# Shaping a nanobody against BamE

BamE is a subunit of the beta-barrel assembly machine, which builds bacterial outer membrane proteins. Our target comes from an unclassified Janthinobacterium and may be a single domain of that protein. The site spans helices, strands and their connecting loops.

Target: MQIKLVPTLIIATLLAGCSGAPSESEVRDALSREMTLQTPSFLQVDIPGVVAKIKVLGCSKADTSGYLCDIQGVEGQVSGMRFIKTDKGWSVARK

Starting nanobody: QVQLQESGGGLVQAGGSLRLSCAASGNTSSIDIMGWYRQAPGKEREFVAAIFNDGKTKYADSVKGRFTISRDNAKNTVYLQMNSLKPEDTAVYYCASLPFLYWGQGTQVTVSS

Predicted complex (target, then binder):
Amino acid sequence: MQIKLVPTLIIATLLAGCSGAPSESEVRDALSREMTLQTPSFLQVDIPGVVAKIKVLGCSKADTSGYLCDIQGVEGQVSGMRFIKTDKGWSVARK
Amino acid sequence: QVQLQESGGGLVQAGGSLRLSCAASGNTSSIDIMGWYRQAPGKEREFVAAIFNDGKTKYADSVKGRFTISRDNAKNTVYLQMNSLKPEDTAVYYCASLPFLYWGQGTQVTVSS
Repeated sequence: MQIKLVPTLIIATLLAGCSGAPSESEVRDALSREMTLQTPSFLQVDIPGVVAKIKVLGCSKADTSGYLCDIQGVEGQVSGMRFIKTDKGWSVARK
Repeated sequence: QVQLQESGGGLVQAGGSLRLSCAASGNTSSIDIMGWYRQAPGKEREFVAAIFNDGKTKYADSVKGRFTISRDNAKNTVYLQMNSLKPEDTAVYYCASLPFLYWGQGTQVTVSS
């Protein structure tokens, strides 16, 4: 079984770090900020614990702007999320 | 993978009631917290209500006492019962999983005076 359900020969070129893709730590920081922004503090969610357990499977340049990254949660679900570079660092893009 | 689909929106007169549904497909047993958010035109999206896996619920102050969130695990569905609706409740309502904020497409609720 192919690991990404598609030939992933392009992954090495998609992750050429100096070309502007966010690092795994930059993705985690962006996710942490977005979760904190959208999750009321009175819900008492352990956001650092959640972020520590996710995996960034890879990023590729988005058609619009930024990078589309595949994010695997603790339960193994994979979701595509778009990240854009702002003057405050990487942020989760809304669509 | 989890997919969320809202339904039940519509036009209702002030003082009326509406029940929103959020059907989740995929492995919903991995979702610890489900929430409702809303966004009025030109405003930031805001939290409305959340329900935890253990049945605990939390509400924004603006809707407390009027809105009730509930869950039917057999149907993988979360509900938002909205009573005593006011024009300021007019918004697109979104279902989301927390803290991974995966969103549905939204359902429009319009409360006329």

All structures and outcomes here come from prediction, not measurement, so real binding may differ. Residues are numbered sequentially along each chain, without an antibody numbering scheme.

Initially, the binder's F47, A50, F52 and K58 gather around target L43, while its Y37 meets target Q38. In CDR3, binder P99 and F100 touch a greasy patch around target M35, and Y102 hydrogen-bonds to S79 on a target strand. Each step modifies the running best, and its substitutions carry forward only if they improve on it.

## CDR3 and CDR2 along the helices

Problem: In step 1, what do F52->W in CDR2 and F100->V in CDR3 do?

Solution: The design is predicted to bind better and becomes the running best. W52 rests on target L43, as F52 did. F100 lay against target M35, I54 and I71, whereas the smaller valine only grazes M35 and T39. The binder repositions: its I31 and I33 reach target E75 and V45, its K58 bonds to the target F42 backbone, and its S30 leaves target E75 and Q77. The new seating may be the benefit, but neither substitution can be credited alone.

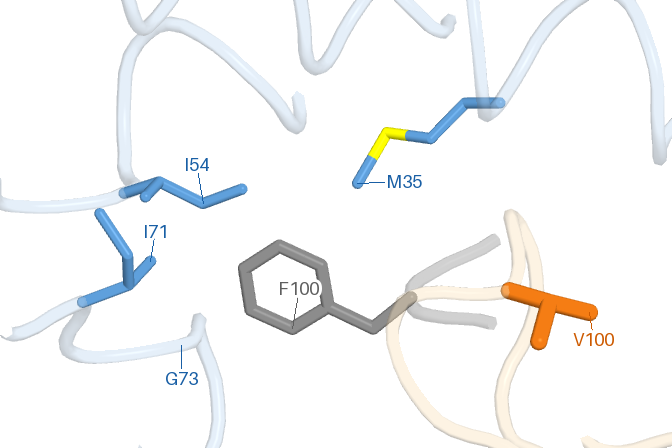
F100->V beside target M35, I54 and I71, with the old side chain gray, the new one orange and target residues blue. Here and below, any dashes link polar atoms that lie close in one sampled model; a bond that most other predictions lack is treated as absent in the text.

Problem: Step 2 pairs K58->G in CDR2 with L101->W in CDR3. How does it fare?

Solution: Computed binding goes down. Glycine gives up the lysine's packing on target F42 and L43, along with its hydrogen bond. L101 touched target M35 and M81; tryptophan also reaches I54, I71 and G73 and bonds to S79. Either substitution could be responsible.

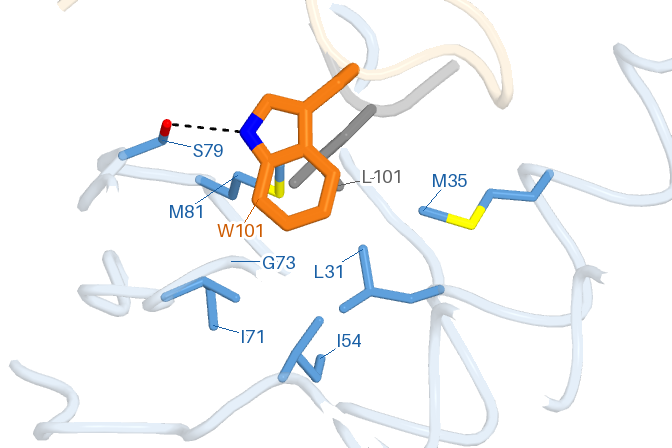
L101->W among target M35, I54, I71, S79 and M81.

Problem: What happens in step 3, with P99->L alone in CDR3?

Solution: The modelled interface deteriorates sharply. Proline nestled against target M35, V45, I47 and V50, but the leucine variant cannot be placed reliably. Both residues are hydrophobic, so with the rest of this loop unchanged, proline's compact shape or backbone restraint may matter.

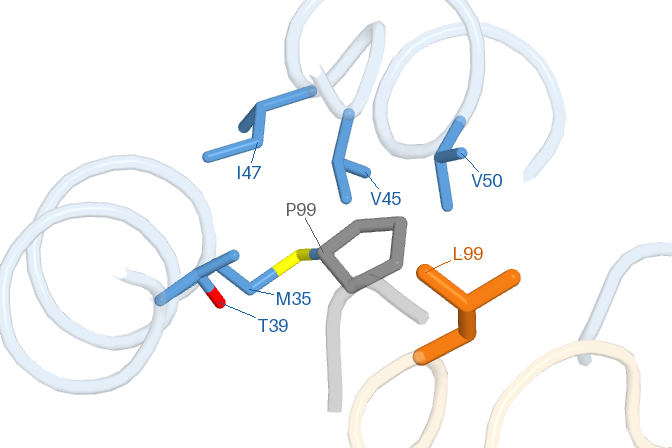
P99->L near target M35, V45, I47 and V50.

Problem: Does combining P99->L with D32->K in CDR1 change the picture in step 4?

Solution: This too is a far poorer predicted binder. D32 had no lasting contact with the target, and the variant again has no trustworthy position. Reversing this charge does not make up for replacing the proline.

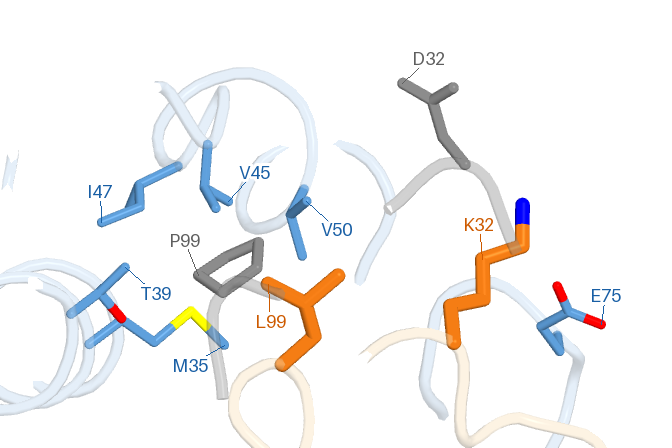
P99->L and D32->K, with target M35, V45, I47, V50 and E75.

## CDR1 and the CDR3 loop

Problem: Step 5 tries S30->D in CDR1. Does the negative charge matter?

Solution: Computed binding is about the same, so serine stays. Neither side chain keeps in touch with the target, which probably leaves the charge little to act on.

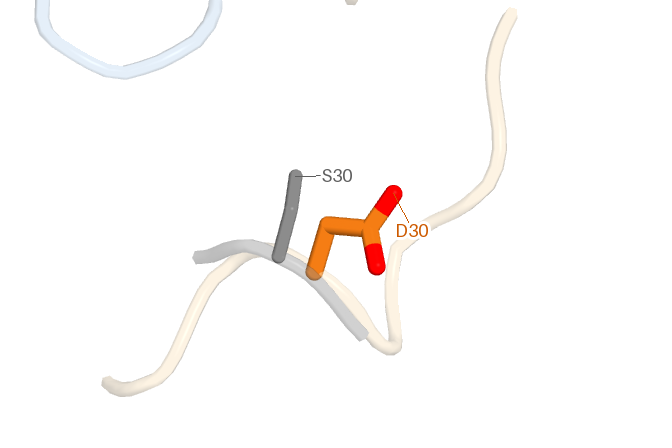
S30->D, with no target residue near enough to draw.

Problem: How do P99->R and Y102->W, both in CDR3, perform in step 6?

Solution: The design scores far below the running best. Arginine trades proline's hydrophobic contacts for a hydrogen bond to the target L43 backbone. Y102 bonded to target S79 and the I71 backbone; tryptophan instead lies along G73, Q77, V78 and S79, bonding to Q77. The binder moves and loses the I31, I33 and K58 interactions it gained in step 1. A charge plausibly suits the greasy patch poorly, though the two effects cannot be separated.

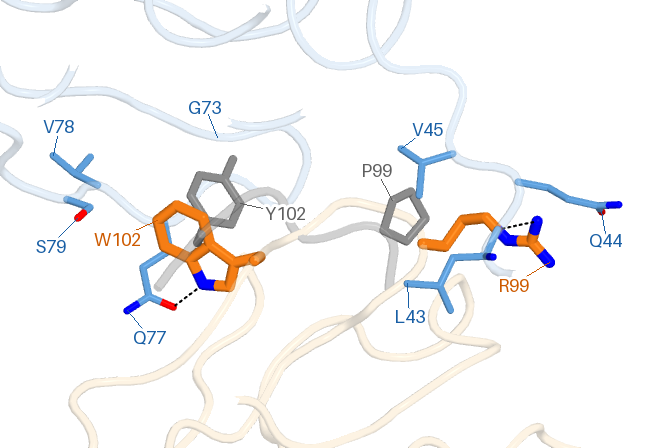
Y102->W and P99->R near target L43, V45, Q77 and S79, with the old binder laid onto the new pose.

Problem: What does D32->K in CDR1 do by itself in step 7?

Solution: The modelled interface improves, and K32 joins the running best. Neither residue holds a steady contact with the target, so contacts do not explain the gain. Longer-range electrostatics or a change in loop shape is possible.

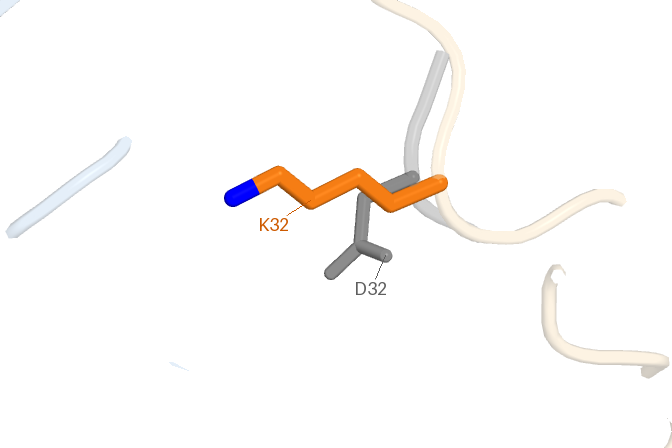
D32->K, with no target residue within drawing range.

## CDR3 between helix and strand

Problem: Step 8 combines T28->I in CDR1 with K58->G and L101->W. What follows?

Solution: It is predicted to bind worse. Position 28 stays off the target, and glycine again surrenders packing on target F42 and L43. L101, now against target M35, I71 and M81, gives way to a ring that also reaches I54, Q72, G73 and Q77. Meanwhile binder V2, I33 and W103 lose contacts, so the larger ring may be unsettling the fit elsewhere.

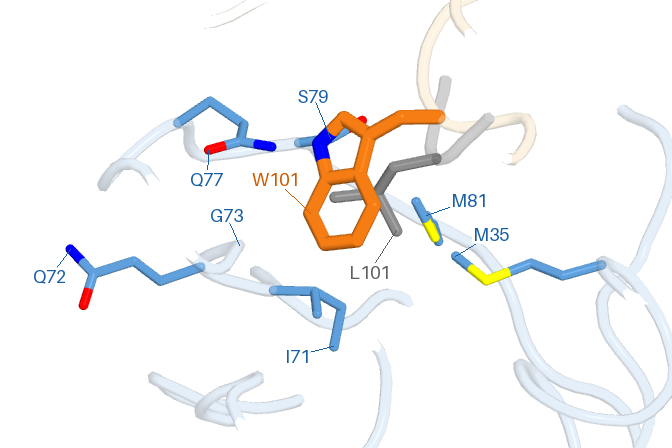
L101->W with target M35, I71, Q72, G73, Q77 and M81.

Problem: And if step 9 uses just K58->G and L101->W?

Solution: The pair scores below the running best. Tryptophan again spreads from target M35 toward S79, while glycine scarcely reaches target F42 and L43. The binder shifts, separating its I33 from target V45 and its P99 from target I47. T28->I is therefore not needed for a decline.

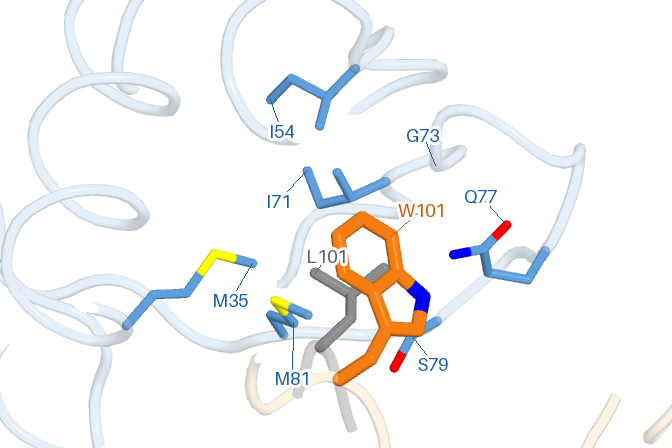
L101->W beside target M35, I54, I71, Q77, S79 and M81.

Problem: What comes of S30->D, L101->W and Y102->S together in step 10?

Solution: Computed binding drops steeply. In the running best, S30 bonds to the target V74 backbone, L101 sits between target M35 and M81, and Y102 only skims target Q77 and S79. The variant has no dependable placement, so the loss cannot be traced to any one contact.

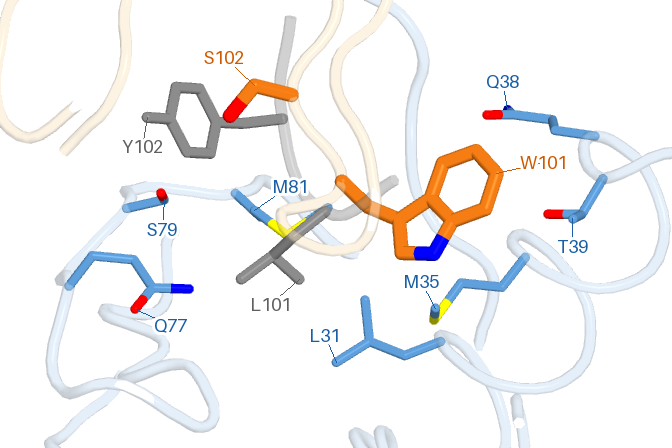
L101->W and Y102->S near target L31, M35, Q38, Q77, S79 and M81.

Problem: Step 11 brings N27->L in CDR1 with V100->R and Y102->S in CDR3. What is the result?

Solution: A much poorer predicted binder. Positions 27 and 102 lose their faint contacts with target E75 and with Q77 and S79, respectively. Valine grazed target M35, while arginine only brushes Q77. Binder Y37, I33 and P99 also lose packing on target Q38, V45 and I47. A long, charged residue may disturb this loop, but it is not tested alone.

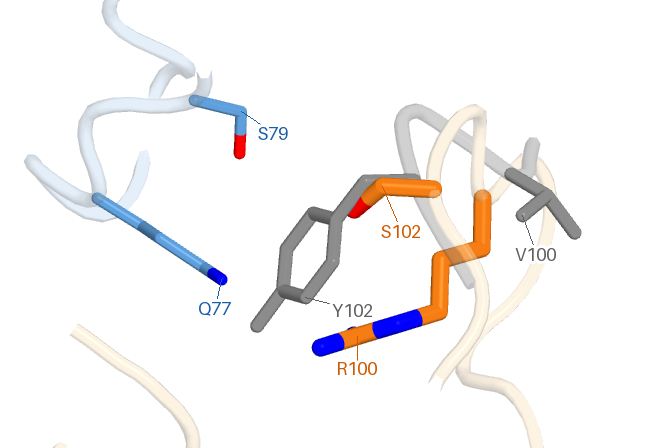
Y102->S and V100->R beside target Q77 and S79.

Problem: How does L101->W fare on its own in step 12?

Solution: The modelled interface deteriorates. Tryptophan retains leucine's partners, adds target I54, Q72 and G73, and bonds to S79, although binder V2 leaves target E75. The contacts offer no clear explanation. With P99 and Y102 flanking it, the ring may fit awkwardly despite touching more of the target.

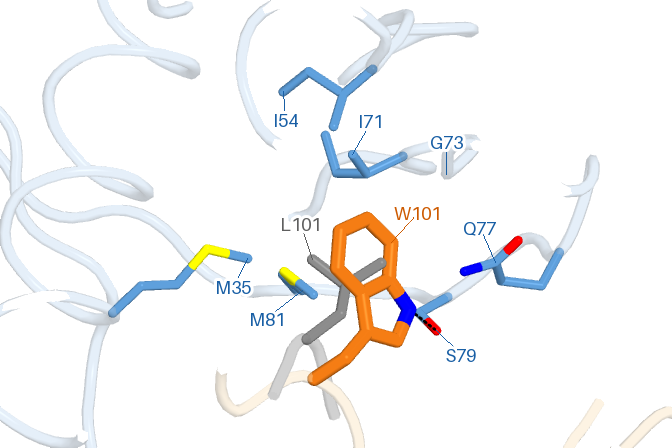
L101->W against target M35, I54, I71, G73, S79 and M81.

## CDR2, CDR1 and the strand around S79

Problem: What do W52->Y and Y59->K in CDR2, plus Y102->N, do in step 13?

Solution: The design is predicted to bind far worse. W52 covered target L43, while Y59 and Y102 made only glancing contacts with target F42 and with Q77 and S79. No reliable arrangement emerges for the variant. Shrinking the ring over L43 could contribute, but the cause is unresolved.

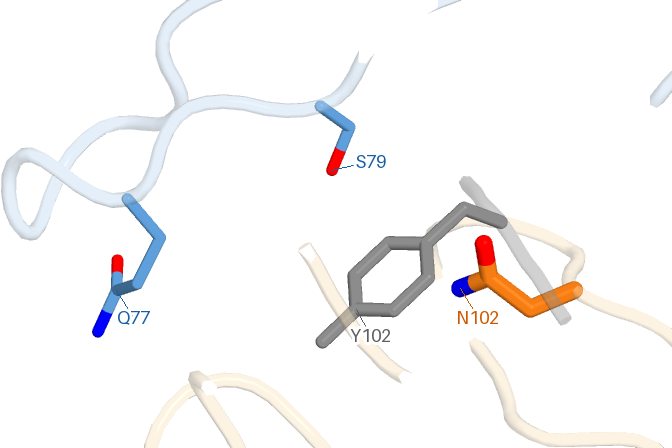
Y102->N next to target Q77 and S79.

Problem: Step 14 makes S30->Y, Y59->W and L98->V, one in each CDR. How does it compare?

Solution: It scores below the running best. Tyrosine swaps serine's bond to the target V74 backbone for packing on target E75. Positions 59 and 98 remain marginal, near target F42 and L43. Binder I33 and L101 come away from target V45 and M35, and those hydrophobic losses may outweigh the new contact.

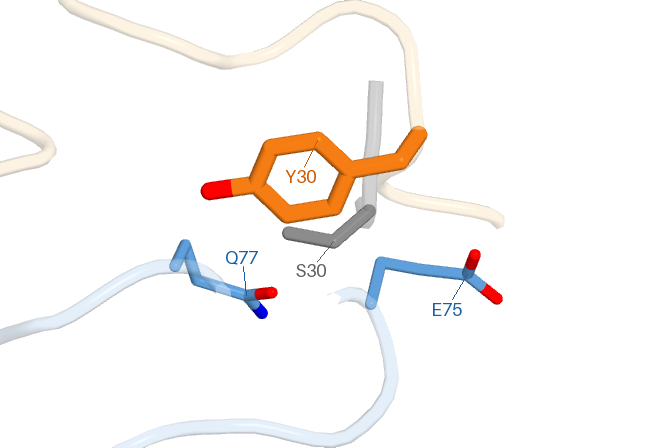
S30->Y near target E75 and Q77, with the old binder superimposed on the new pose.

Problem: What about T28->I with Y102->S in step 15?

Solution: Computed binding falls. Isoleucine, like threonine, finds no stable partner. The short serine loses tyrosine's light touch on target Q77 and S79, and binder V2 leaves target E75. Nothing appears to replace these modest contacts.

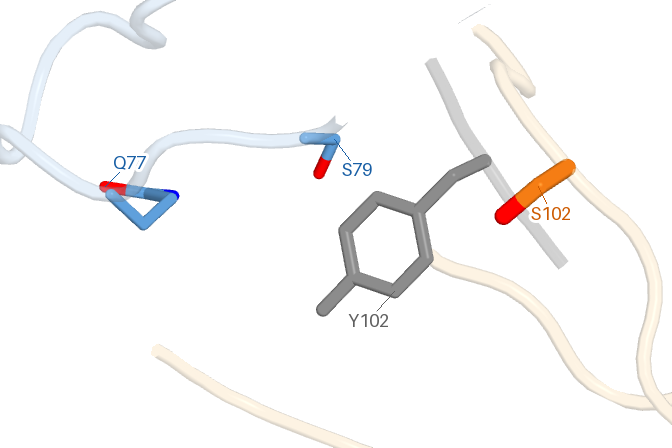
Y102->S alongside target Q77 and S79.

## CDR3 and its neighbors

Problem: In step 16, how does T28->I combine with L101->W?

Solution: This is a poorer predicted binder. Position 28 still makes no steady contact. Tryptophan again extends beyond leucine to target I54, Q72 and G73 and bonds to S79, and the binder shifts. The result echoes step 12, with no sign that isoleucine compensates.

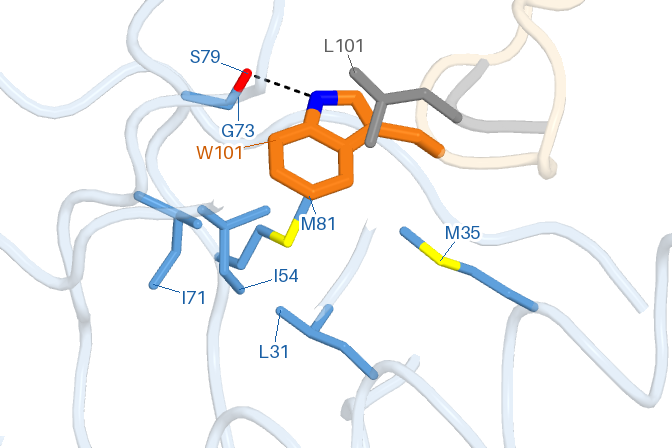
L101->W amid target L31, M35, I54, I71, S79 and M81.

Problem: Step 17 applies P99->L, L101->W and Y102->S, all in CDR3. What happens?

Solution: The design is predicted to bind far better, and all three substitutions enter the running best. The binder settles into a new position. Unlike proline, L99 only brushes target V45 and V50, while S102 stays lightly on target S79. Position 101 leaves target I71: its tryptophan packs on target L31, E34, M35, Q38 and M81, and its backbone bonds to S79. Binder Q1 gains target D70 and V78, and binder V2 moves from target E75 to Q77.

Each substitution has appeared in designs that scored lower, P99->L and L101->W even singly. Together they may reshape the loop so that the ring can lie against the helix, an inference that credits only the combination.

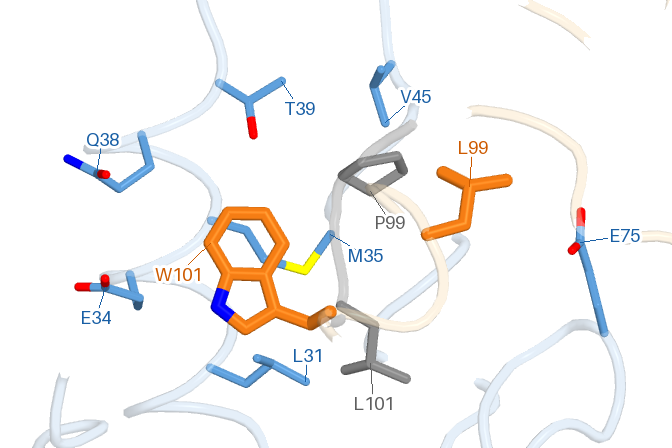
L101->W and P99->L with target L31, E34, M35, Q38 and V45.

Problem: What does S30->D do in this setting, in step 18?

Solution: The modelled interface is essentially unchanged, and serine stays. Both residues merely skirt target E75 and Q77, probably too loosely for the charge to count.

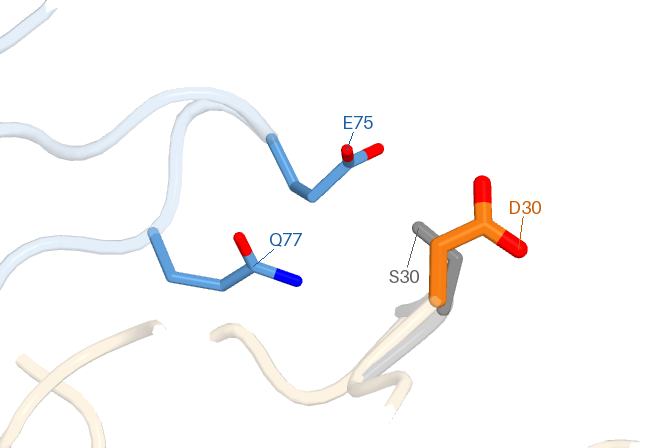
S30->D near target E75 and Q77.

## The whole interface

The best design overall comes from step 17 and is predicted to bind far better than the start. It carries D32->K, F52->W, P99->L, F100->V, L101->W and Y102->S.

Final nanobody: QVQLQESGGGLVQAGGSLRLSCAASGNTSSIKIMGWYRQAPGKEREFVAAIWNDGKTKYADSVKGRFTISRDNAKNTVYLQMNSLKPEDTAVYYCASLLVWSWGQGTQVTVSS

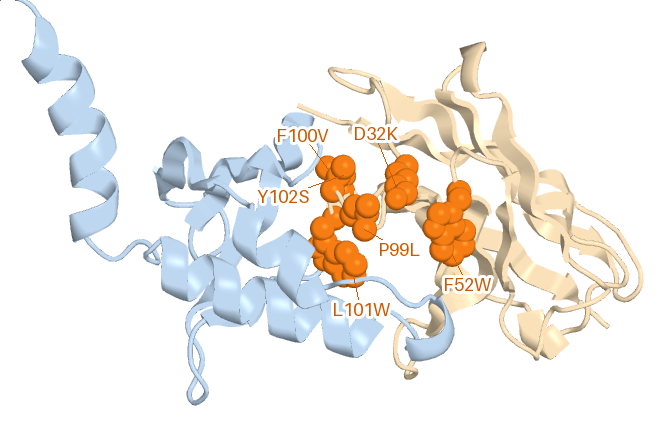
The final complex, with the target pale blue, the binder pale orange and side chains that differ from the start as orange spheres.

The predictions favor hydrophobic cover for target P40, F42 and L43, supplied by the binder's aromatic F47 and W52 and the long side chain of K58. They favor tryptophan at binder position 101, between target M81 and the helix bearing L31 and M35, but only in the loop that also has L99 and S102. Between L99 and W101, a small V100 rests on target Q77.

Polar partners complete the confidently modelled interface. Binder V2 and W101 use their backbones to bond to target V78 and S79, the binder S29 backbone bonds to target Q77, and binder Q1 bonds to target D70. Binder Y37 and R45 hold target Q38. Salt bridges join binder E44 to target R94 and binder R45 to target E34, although R45 also lies near the like-charged R94. Lysine is favored over aspartate at binder position 32, with no contact to explain why.

The predictions argue against making the P99->L or L101->W substitution alone. Arginine at binder positions 99 or 100 and glycine at 58 also warrant caution, though they appear only in combinations. Above all, they favor treating CDR3 as a unit, because a side chain that touches more of this target does not necessarily make a better predicted binder.